Designing a Minibinder for a Sigma-70 Subunit

The target, RNA polymerase subunit sigma-70 from Planctomycetota: MDDPANLSTAVLAKQIIEDDAGAFAVLMKRYHAFVYGICFAILKHRQDAEDATQETFSRVLRYLDRWDPRRPFEPWLATVAGNRSRSHLAKRRMHSPLTESAEPQSSAMTQSLAASAFEEEIRLAMQGLTDRQRTAFELFHQSELSYEEISKRMDCPIGTVKTLVHRARKGMIESLREREVLQNQGTNPKRRRAS

The starting binder, 93 residues long: SDAQQANVLQLIKLLLFYVEQLDDEIRDLRERIASGEDGNEEALEEEIEDLEAEGQRALDQAEALAENGGLDEEQKEEKLRQVEIARQRHNAV

Co-folded model of the target and the binder:
Amino acid sequence: MDDPANLSTAVLAKQIIEDDAGAFAVLMKRYHAFVYGICFAILKHRQDAEDATQETFSRVLRYLDRWDPRRPFEPWLATVAGNRSRSHLAKRRMHSPLTESAEPQSSAMTQSLAASAFEEEIRLAMQGLTDRQRTAFELFHQSELSYEEISKRMDCPIGTVKTLVHRARKGMIESLREREVLQNQGTNPKRRRAS
Amino acid sequence: SDAQQANVLQLIKLLLFYVEQLDDEIRDLRERIASGEDGNEEALEEEIEDLEAEGQRALDQAEALAENGGLDEEQKEEKLRQVEIARQRHNAV
Repeated sequence: MDDPANLSTAVLAKQIIEDDAGAFAVLMKRYHAFVYGICFAILKHRQDAEDATQETFSRVLRYLDRWDPRRPFEPWLATVAGNRSRSHLAKRRMHSPLTESAEPQSSAMTQSLAASAFEEEIRLAMQGLTDRQRTAFELFHQSELSYEEISKRMDCPIGTVKTLVHRARKGMIESLREREVLQNQGTNPKRRRAS
Repeated sequence: SDAQQANVLQLIKLLLFYVEQLDDEIRDLRERIASGEDGNEEALEEEIEDLEAEGQRALDQAEALAENGGLDEEQKEEKLRQVEIARQRHNAV
């Protein structure tokens, strides 16, 4: 109890998952140089590497329950750090002068008319959801509540709310694609190369 | 109309949140591969590729709605910017 610096990473991780802020500070101290080294190797820029390092630990706090404590911690941490660093690289490339607007075919817009029929298509897609999925979807997307607020409103765990909204989104998108409100790009046969 | 524009904006928002969720799933799979969880790495990598393609498809749909959904110019420019940010994040996941 008097030696948090001597705790194994597995013990620290358990304490962090149980919302112990002191354990997280110990973990950050223990692994800071390791994470920074990975981020700098990818980004080759000190400020970006420091930013990615901070973001890495924020994501560790969020996703630590997905690490199997029977496995080495450093490989998992390296993957998280690498993902954050590559996200920073992608942000650098957002300053490309052209969006890839030449890729989308304009034929999609002739199929997706924005009319009162559009409103009916949304309503039909929502009818395919369960009552709980629909409620969570409406609270998140229309009422703009956080998952935490929805959890309190619906009296169910945040993890359940996230699952309900996830399934609702997927169901909505699948329905809208099936009815051709959203165009299926991989299945558009109207383009013939023969002409 | 105001109702038409609201519906298009809602659908773009749905697609962009969907892409964020796909990105989270991809990160989870990459972390599972790195942890050495059982011997199905090849299946997990195939799932990542499918999720990456699904994200691009959703982004293309959101872009088409933003360009051609009848939004006013201010909303169109804002939504295309949001789609581009989401695409860069997705490409980097």

The site is mostly helical. Binder helix 1 lies against the target's hydrophobic Phe118, Phe137, Phe140 and Ile173 and reaches its polar Glu144, His166 and Arg169. Binder helix 2 meets target Arg177 and the loop around Leu182. All structures and outcomes here are computed, not measured. Each step mutates the template, meaning the best design so far.

1. Problem: What does Q21V do in helix 1? Solution: It ranks lower, and the template stays. Binder Gln21 hydrogen bonds to target His166 and Arg169, whereas valine packs against Phe137, Arg169 and Ile173 in a different pose. The new packing apparently cannot repay the lost hydrogen bonds.

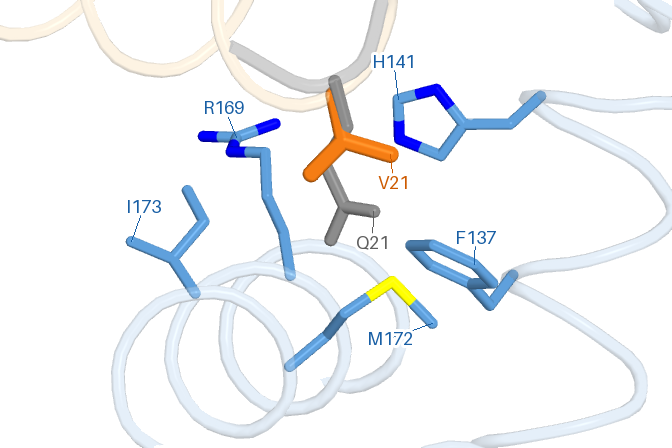
Q21V near target Phe137, Arg169 and Ile173, with the old side chain gray, the new one orange and target residues blue. Dashes in these pictures mark polar contacts in a single prediction; only those that persist from model to model count as bonds in the text.

2. Problem: How does Q61E fare in helix 2? Solution: It ranks higher and becomes the template. Binder Gln61 hydrogen bonds to target Arg177 and the Gln183 backbone. In a shifted pose, glutamate trades those bonds for a salt bridge and packing with Arg177, while still touching Leu182. Pairing opposite charges probably supplies the gain.

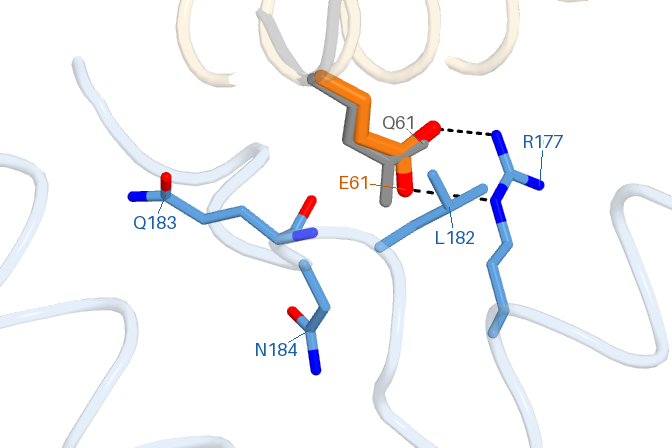
Q61E beside target Arg177, Leu182 and Gln183.

3. Problem: What follows from E54N, also in helix 2? Solution: The design ranks far lower. Binder Glu54 forms a salt bridge with target Arg177, which neutral asparagine cannot do. No reliable pose emerges, suggesting that this charge pair helps anchor the helix.

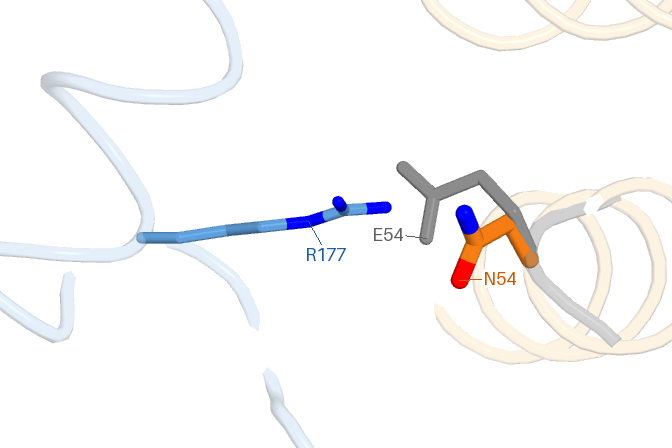
E54N overlaid on the template's pose, with target Arg177.

4. Problem: Does L15M in helix 1 change predicted binding? Solution: It ranks about level, so Leu15 stays. Both side chains contact target Ile173 and Leu182, and either seems to suit this hydrophobic patch. Added contacts from binder Leu11 to target Leu176 and binder Tyr18 to target His166 bring no evident benefit.

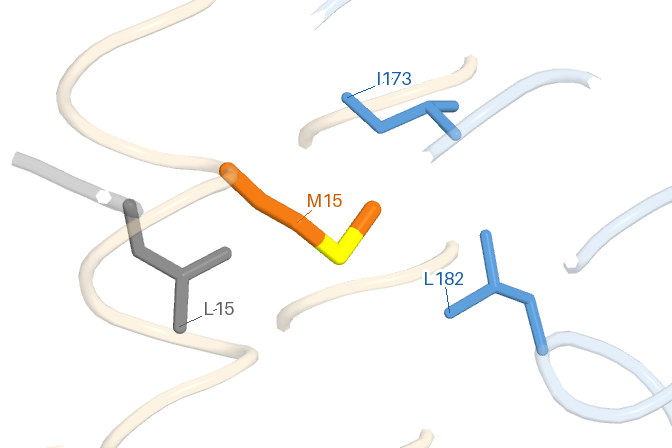
L15M beside target Ile173 and Leu182.

5. Problem: What happens when E61D shortens an acidic side chain? Solution: It is predicted to impair binding. Aspartate still touches target Leu182 but loses both packing and salt bridge with Arg177, presumably for lack of reach. The pose shifts, and extra packing by binder Leu11 and Leu14 does not compensate.

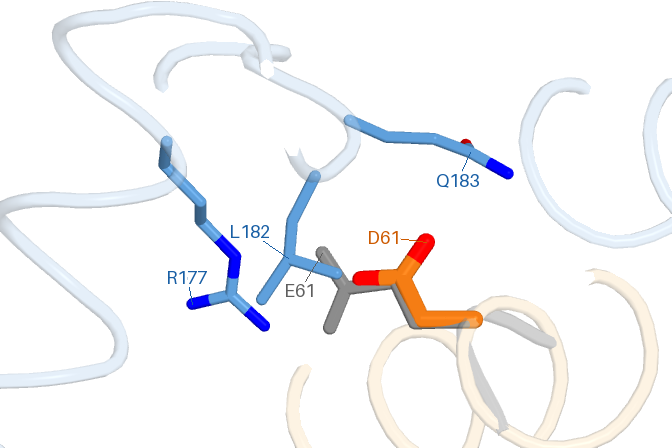
E61D with target Arg177, Leu182 and Gln183.

6. Problem: Where does E25Y, in helix 1, rank? Solution: Far lower than the template. Binder Glu25 only grazes target His166, yet the tyrosine variant cannot be placed with confidence. So faint a contact does not explain the drop.

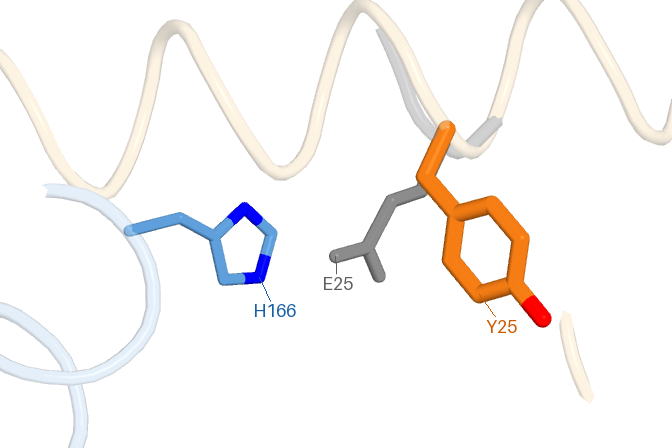
E25Y overlaid on the template's pose, with target His166.

7. Problem: What is the joint effect of Q10R+F17G+E61S+N68Q? Solution: The combination ranks lower and is dropped. Binder Arg10 gains packing on target Gln142, but Gly17 lacks the ring that lay against target Phe140, His141 and Arg169. Binder Ser61 gives up the salt bridge to target Arg177, and binder Arg57 loses its packing there as the pose shifts. Binder position 68 has no steady contact either way. The losses at 17 and 61 are plausible causes, though neither is isolated.

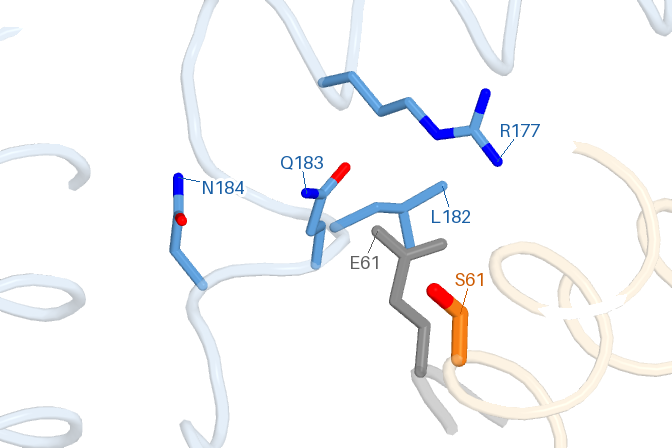
E61S with target Arg177, Leu182 and Gln183.

8. Problem: How does the design respond to L11D in helix 1? Solution: It ranks far lower. Binder Leu11 rests against target Phe118 and Ile122, and aspartate leaves no dependable pose. Burying a charge among hydrophobic side chains is probably too costly.

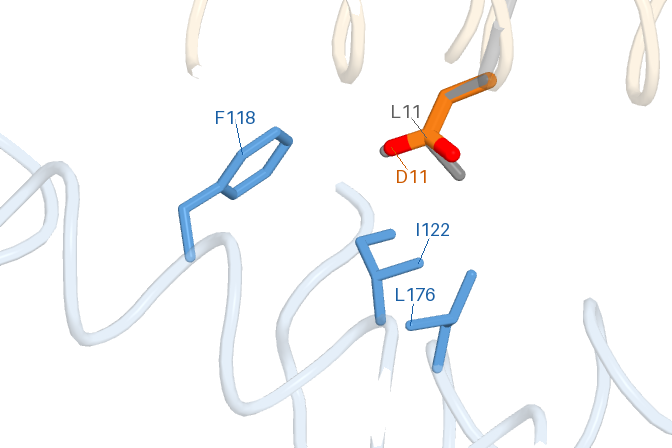
L11D overlaid on the template's pose, with target Phe118, Ile122 and Leu176.

9. Problem: What about an aromatic ring in helix 2, through E54Y? Solution: This is predicted to impair binding severely. Like asparagine, tyrosine cannot form the salt bridge to target Arg177, and the pose again becomes uncertain. Two very different replacements point to a need for the negative charge.

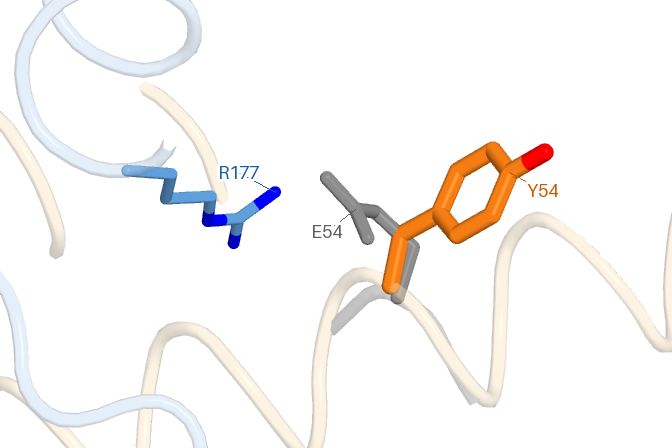
E54Y overlaid on the template's pose, with target Arg177.

10. Problem: How does E25F compare with the template? Solution: It ranks lower. Phenylalanine packs against target His166 in a shifted pose, where glutamate only brushed it. Both rings tried here lose ground, perhaps because the position favors an acid, but the contacts do not show why.

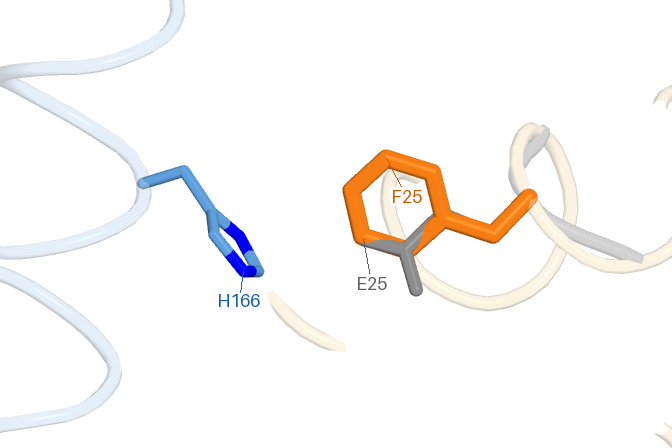
E25F beside target His166.

11. Problem: What does E61L do in helix 2? Solution: The variant ranks far lower. Binder Glu61 both packs against target Arg177 and Leu182 and pairs with the arginine's charge. Leucine could supply only packing and yields no trustworthy pose, so a polar tip appears important.

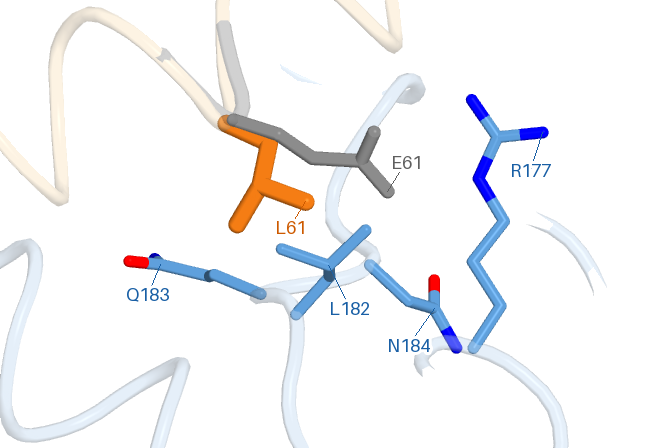
E61L overlaid on the template's pose, with target Arg177 and Leu182.

12. Problem: What comes of enlarging a helix 1 ring with F17W? Solution: Predicted binding is greatly impaired. Binder Phe17 fits against target Phe140, His141 and Arg169, while the tryptophan variant has no convincing placement. The larger ring may not fit that space.

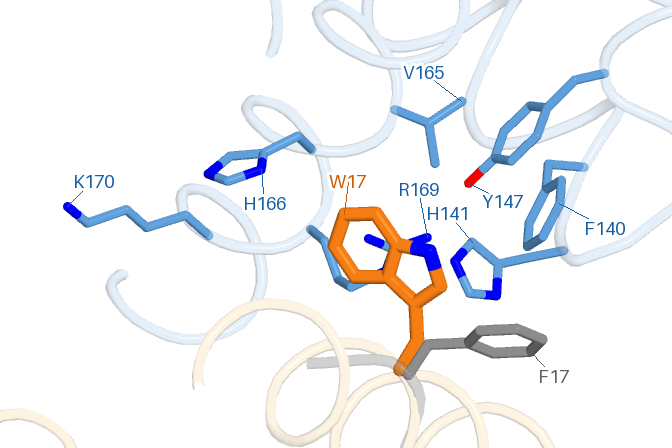
F17W overlaid on the template's pose, with target Phe140, His141 and Arg169.

13. Problem: How does Q4D fare, near the start of helix 1? Solution: It ranks higher and is carried forward. Binder Gln4 hardly reaches target Ala115, whereas aspartate packs against it in a shifted pose. An acid may also stabilize the helix's amino end, so the gain need not come from that contact alone.

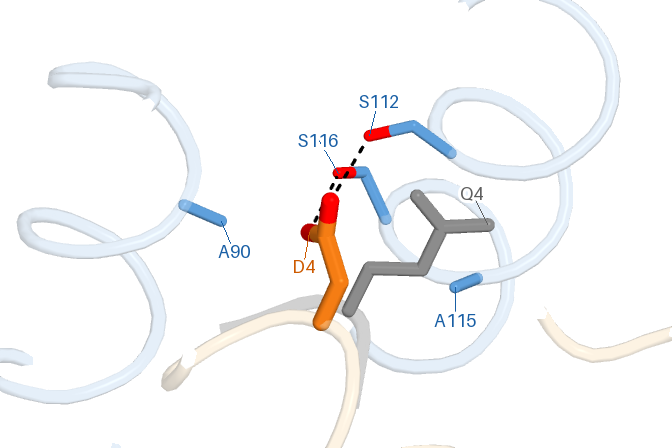
Q4D near target Ser112, Ala115 and Ser116.

14. Problem: Where does A3F+N7Y+L14Q+R57Q land? Solution: It ranks far lower. Hydrogen bonds appear from binder Tyr7 to target Glu119, binder Gln14 to target His141 and Arg169, and binder Gln57 to target Asn184, while binder Phe3 finds no steady partner. However, the pose shifts: binder Leu11 leaves target Phe118 and Ile122, and binder Lys13 loses its salt bridge to target Glu144. Putting polar glutamine where leucine met target Phe137 and Ile173 may be costly, but no single mutation can be blamed.

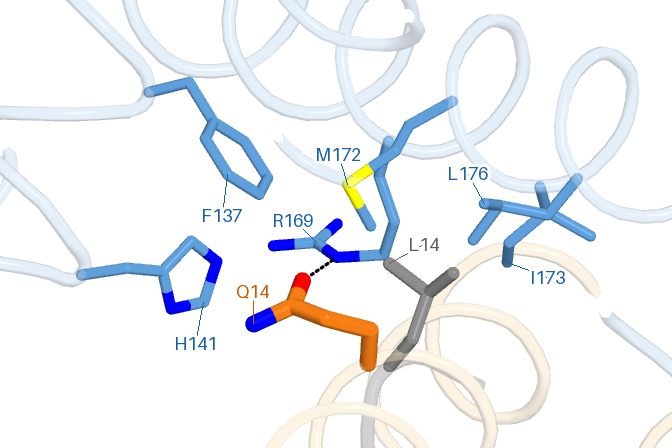
L14Q among target Phe137, His141, Arg169 and Ile173.

15. Problem: What does the charge reversal R57D do in helix 2? Solution: The ranking is essentially unchanged, and Arg57 stays. That arginine packs against target Arg177 despite their like charges, whereas aspartate forms a salt bridge with target Arg191. Binder Tyr18 also loses its packing on target Arg169, so gains and losses may cancel.

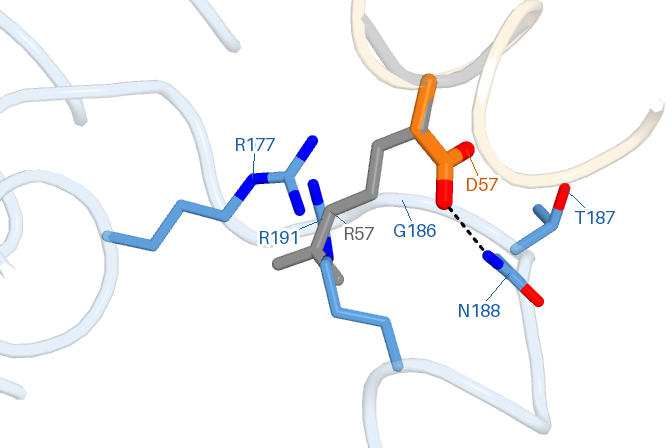
R57D with target Arg177 and Arg191.

16. Problem: Does K13R, which keeps the charge in helix 1, matter? Solution: It is predicted to improve binding and joins the template. Lysine's salt bridge with target Glu144 gives way to packing on that residue and a hydrogen bond to the target's His141 backbone. The pose shifts, and binder Tyr18 comes off target Arg169. Arginine's broad, hydrogen-donating tip may suit this polar spot.

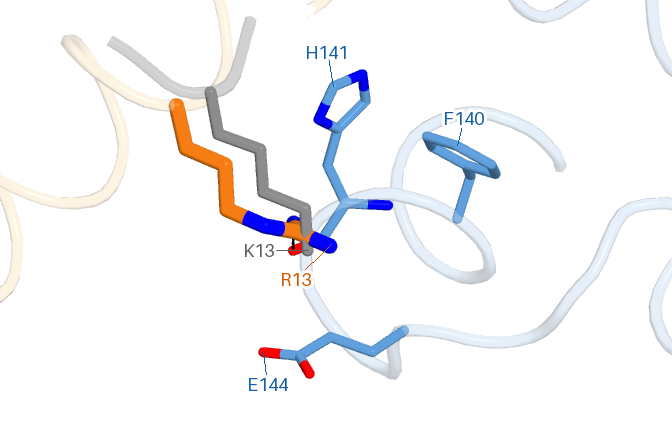
K13R beside target Phe140, His141 and Glu144.

17. Problem: What results from A3E+N7P+L11I+R81E? Solution: The set ranks higher and becomes the template. Binder Pro7 keeps asparagine's contacts with target Phe118 and Glu119, and binder Ile11 keeps leucine's with target Phe118 and Ile122. The pose shifts, bringing binder Gln10 against Ile122. Binder positions 3 and 81, the latter in helix 3, still make no steady target contact. Helix 1 may sit better, but the credit cannot be divided.

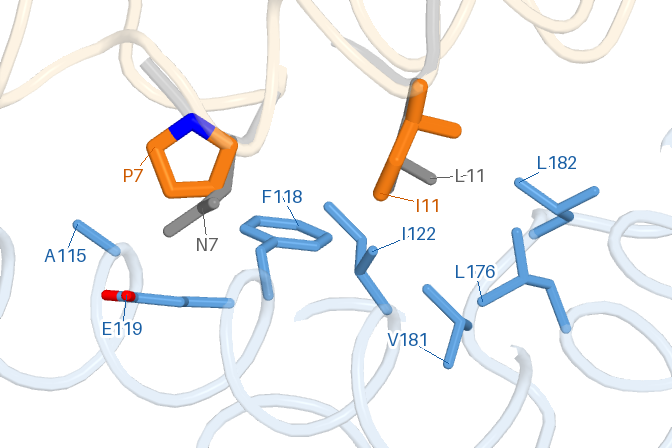
L11I+N7P with target Phe118, Glu119 and Ile122.

The best design carries A3E+Q4D+N7P+L11I+K13R+Q61E+R81E, ranks far higher than the start and has a confidently predicted interface. Its sequence is: SDEDQAPVLQIIRLLLFYVEQLDDEIRDLRERIASGEDGNEEALEEEIEDLEAEGQRALDEAEALAENGGLDEEQKEEKLEQVEIARQRHNAV

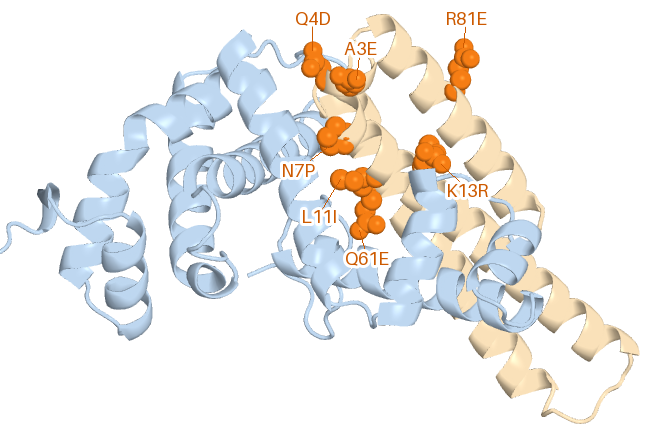
The final complex, with the target pale blue, the binder pale orange and side chains that differ from the start as orange spheres.

The predictions favor a hydrophobic face on binder helix 1: isoleucine or leucine at 11 against target Phe118 and Ile122, leucine or methionine at 15 against Ile173 and Leu182, phenylalanine at 17 against Phe140 and His141, and probably leucine at 14 against Phe137. Around that face, they favor the binder's Gln21 and Arg13 for hydrogen bonding, along with Asp4 and Glu25. On helix 2, they favor glutamates at 54 and 61, both paired with target Arg177. They argue against an acid at binder position 11, tryptophan at 17, valine at 21, aromatic rings at 25, neutral residues at 54 or 61, and a shorter acid at 61.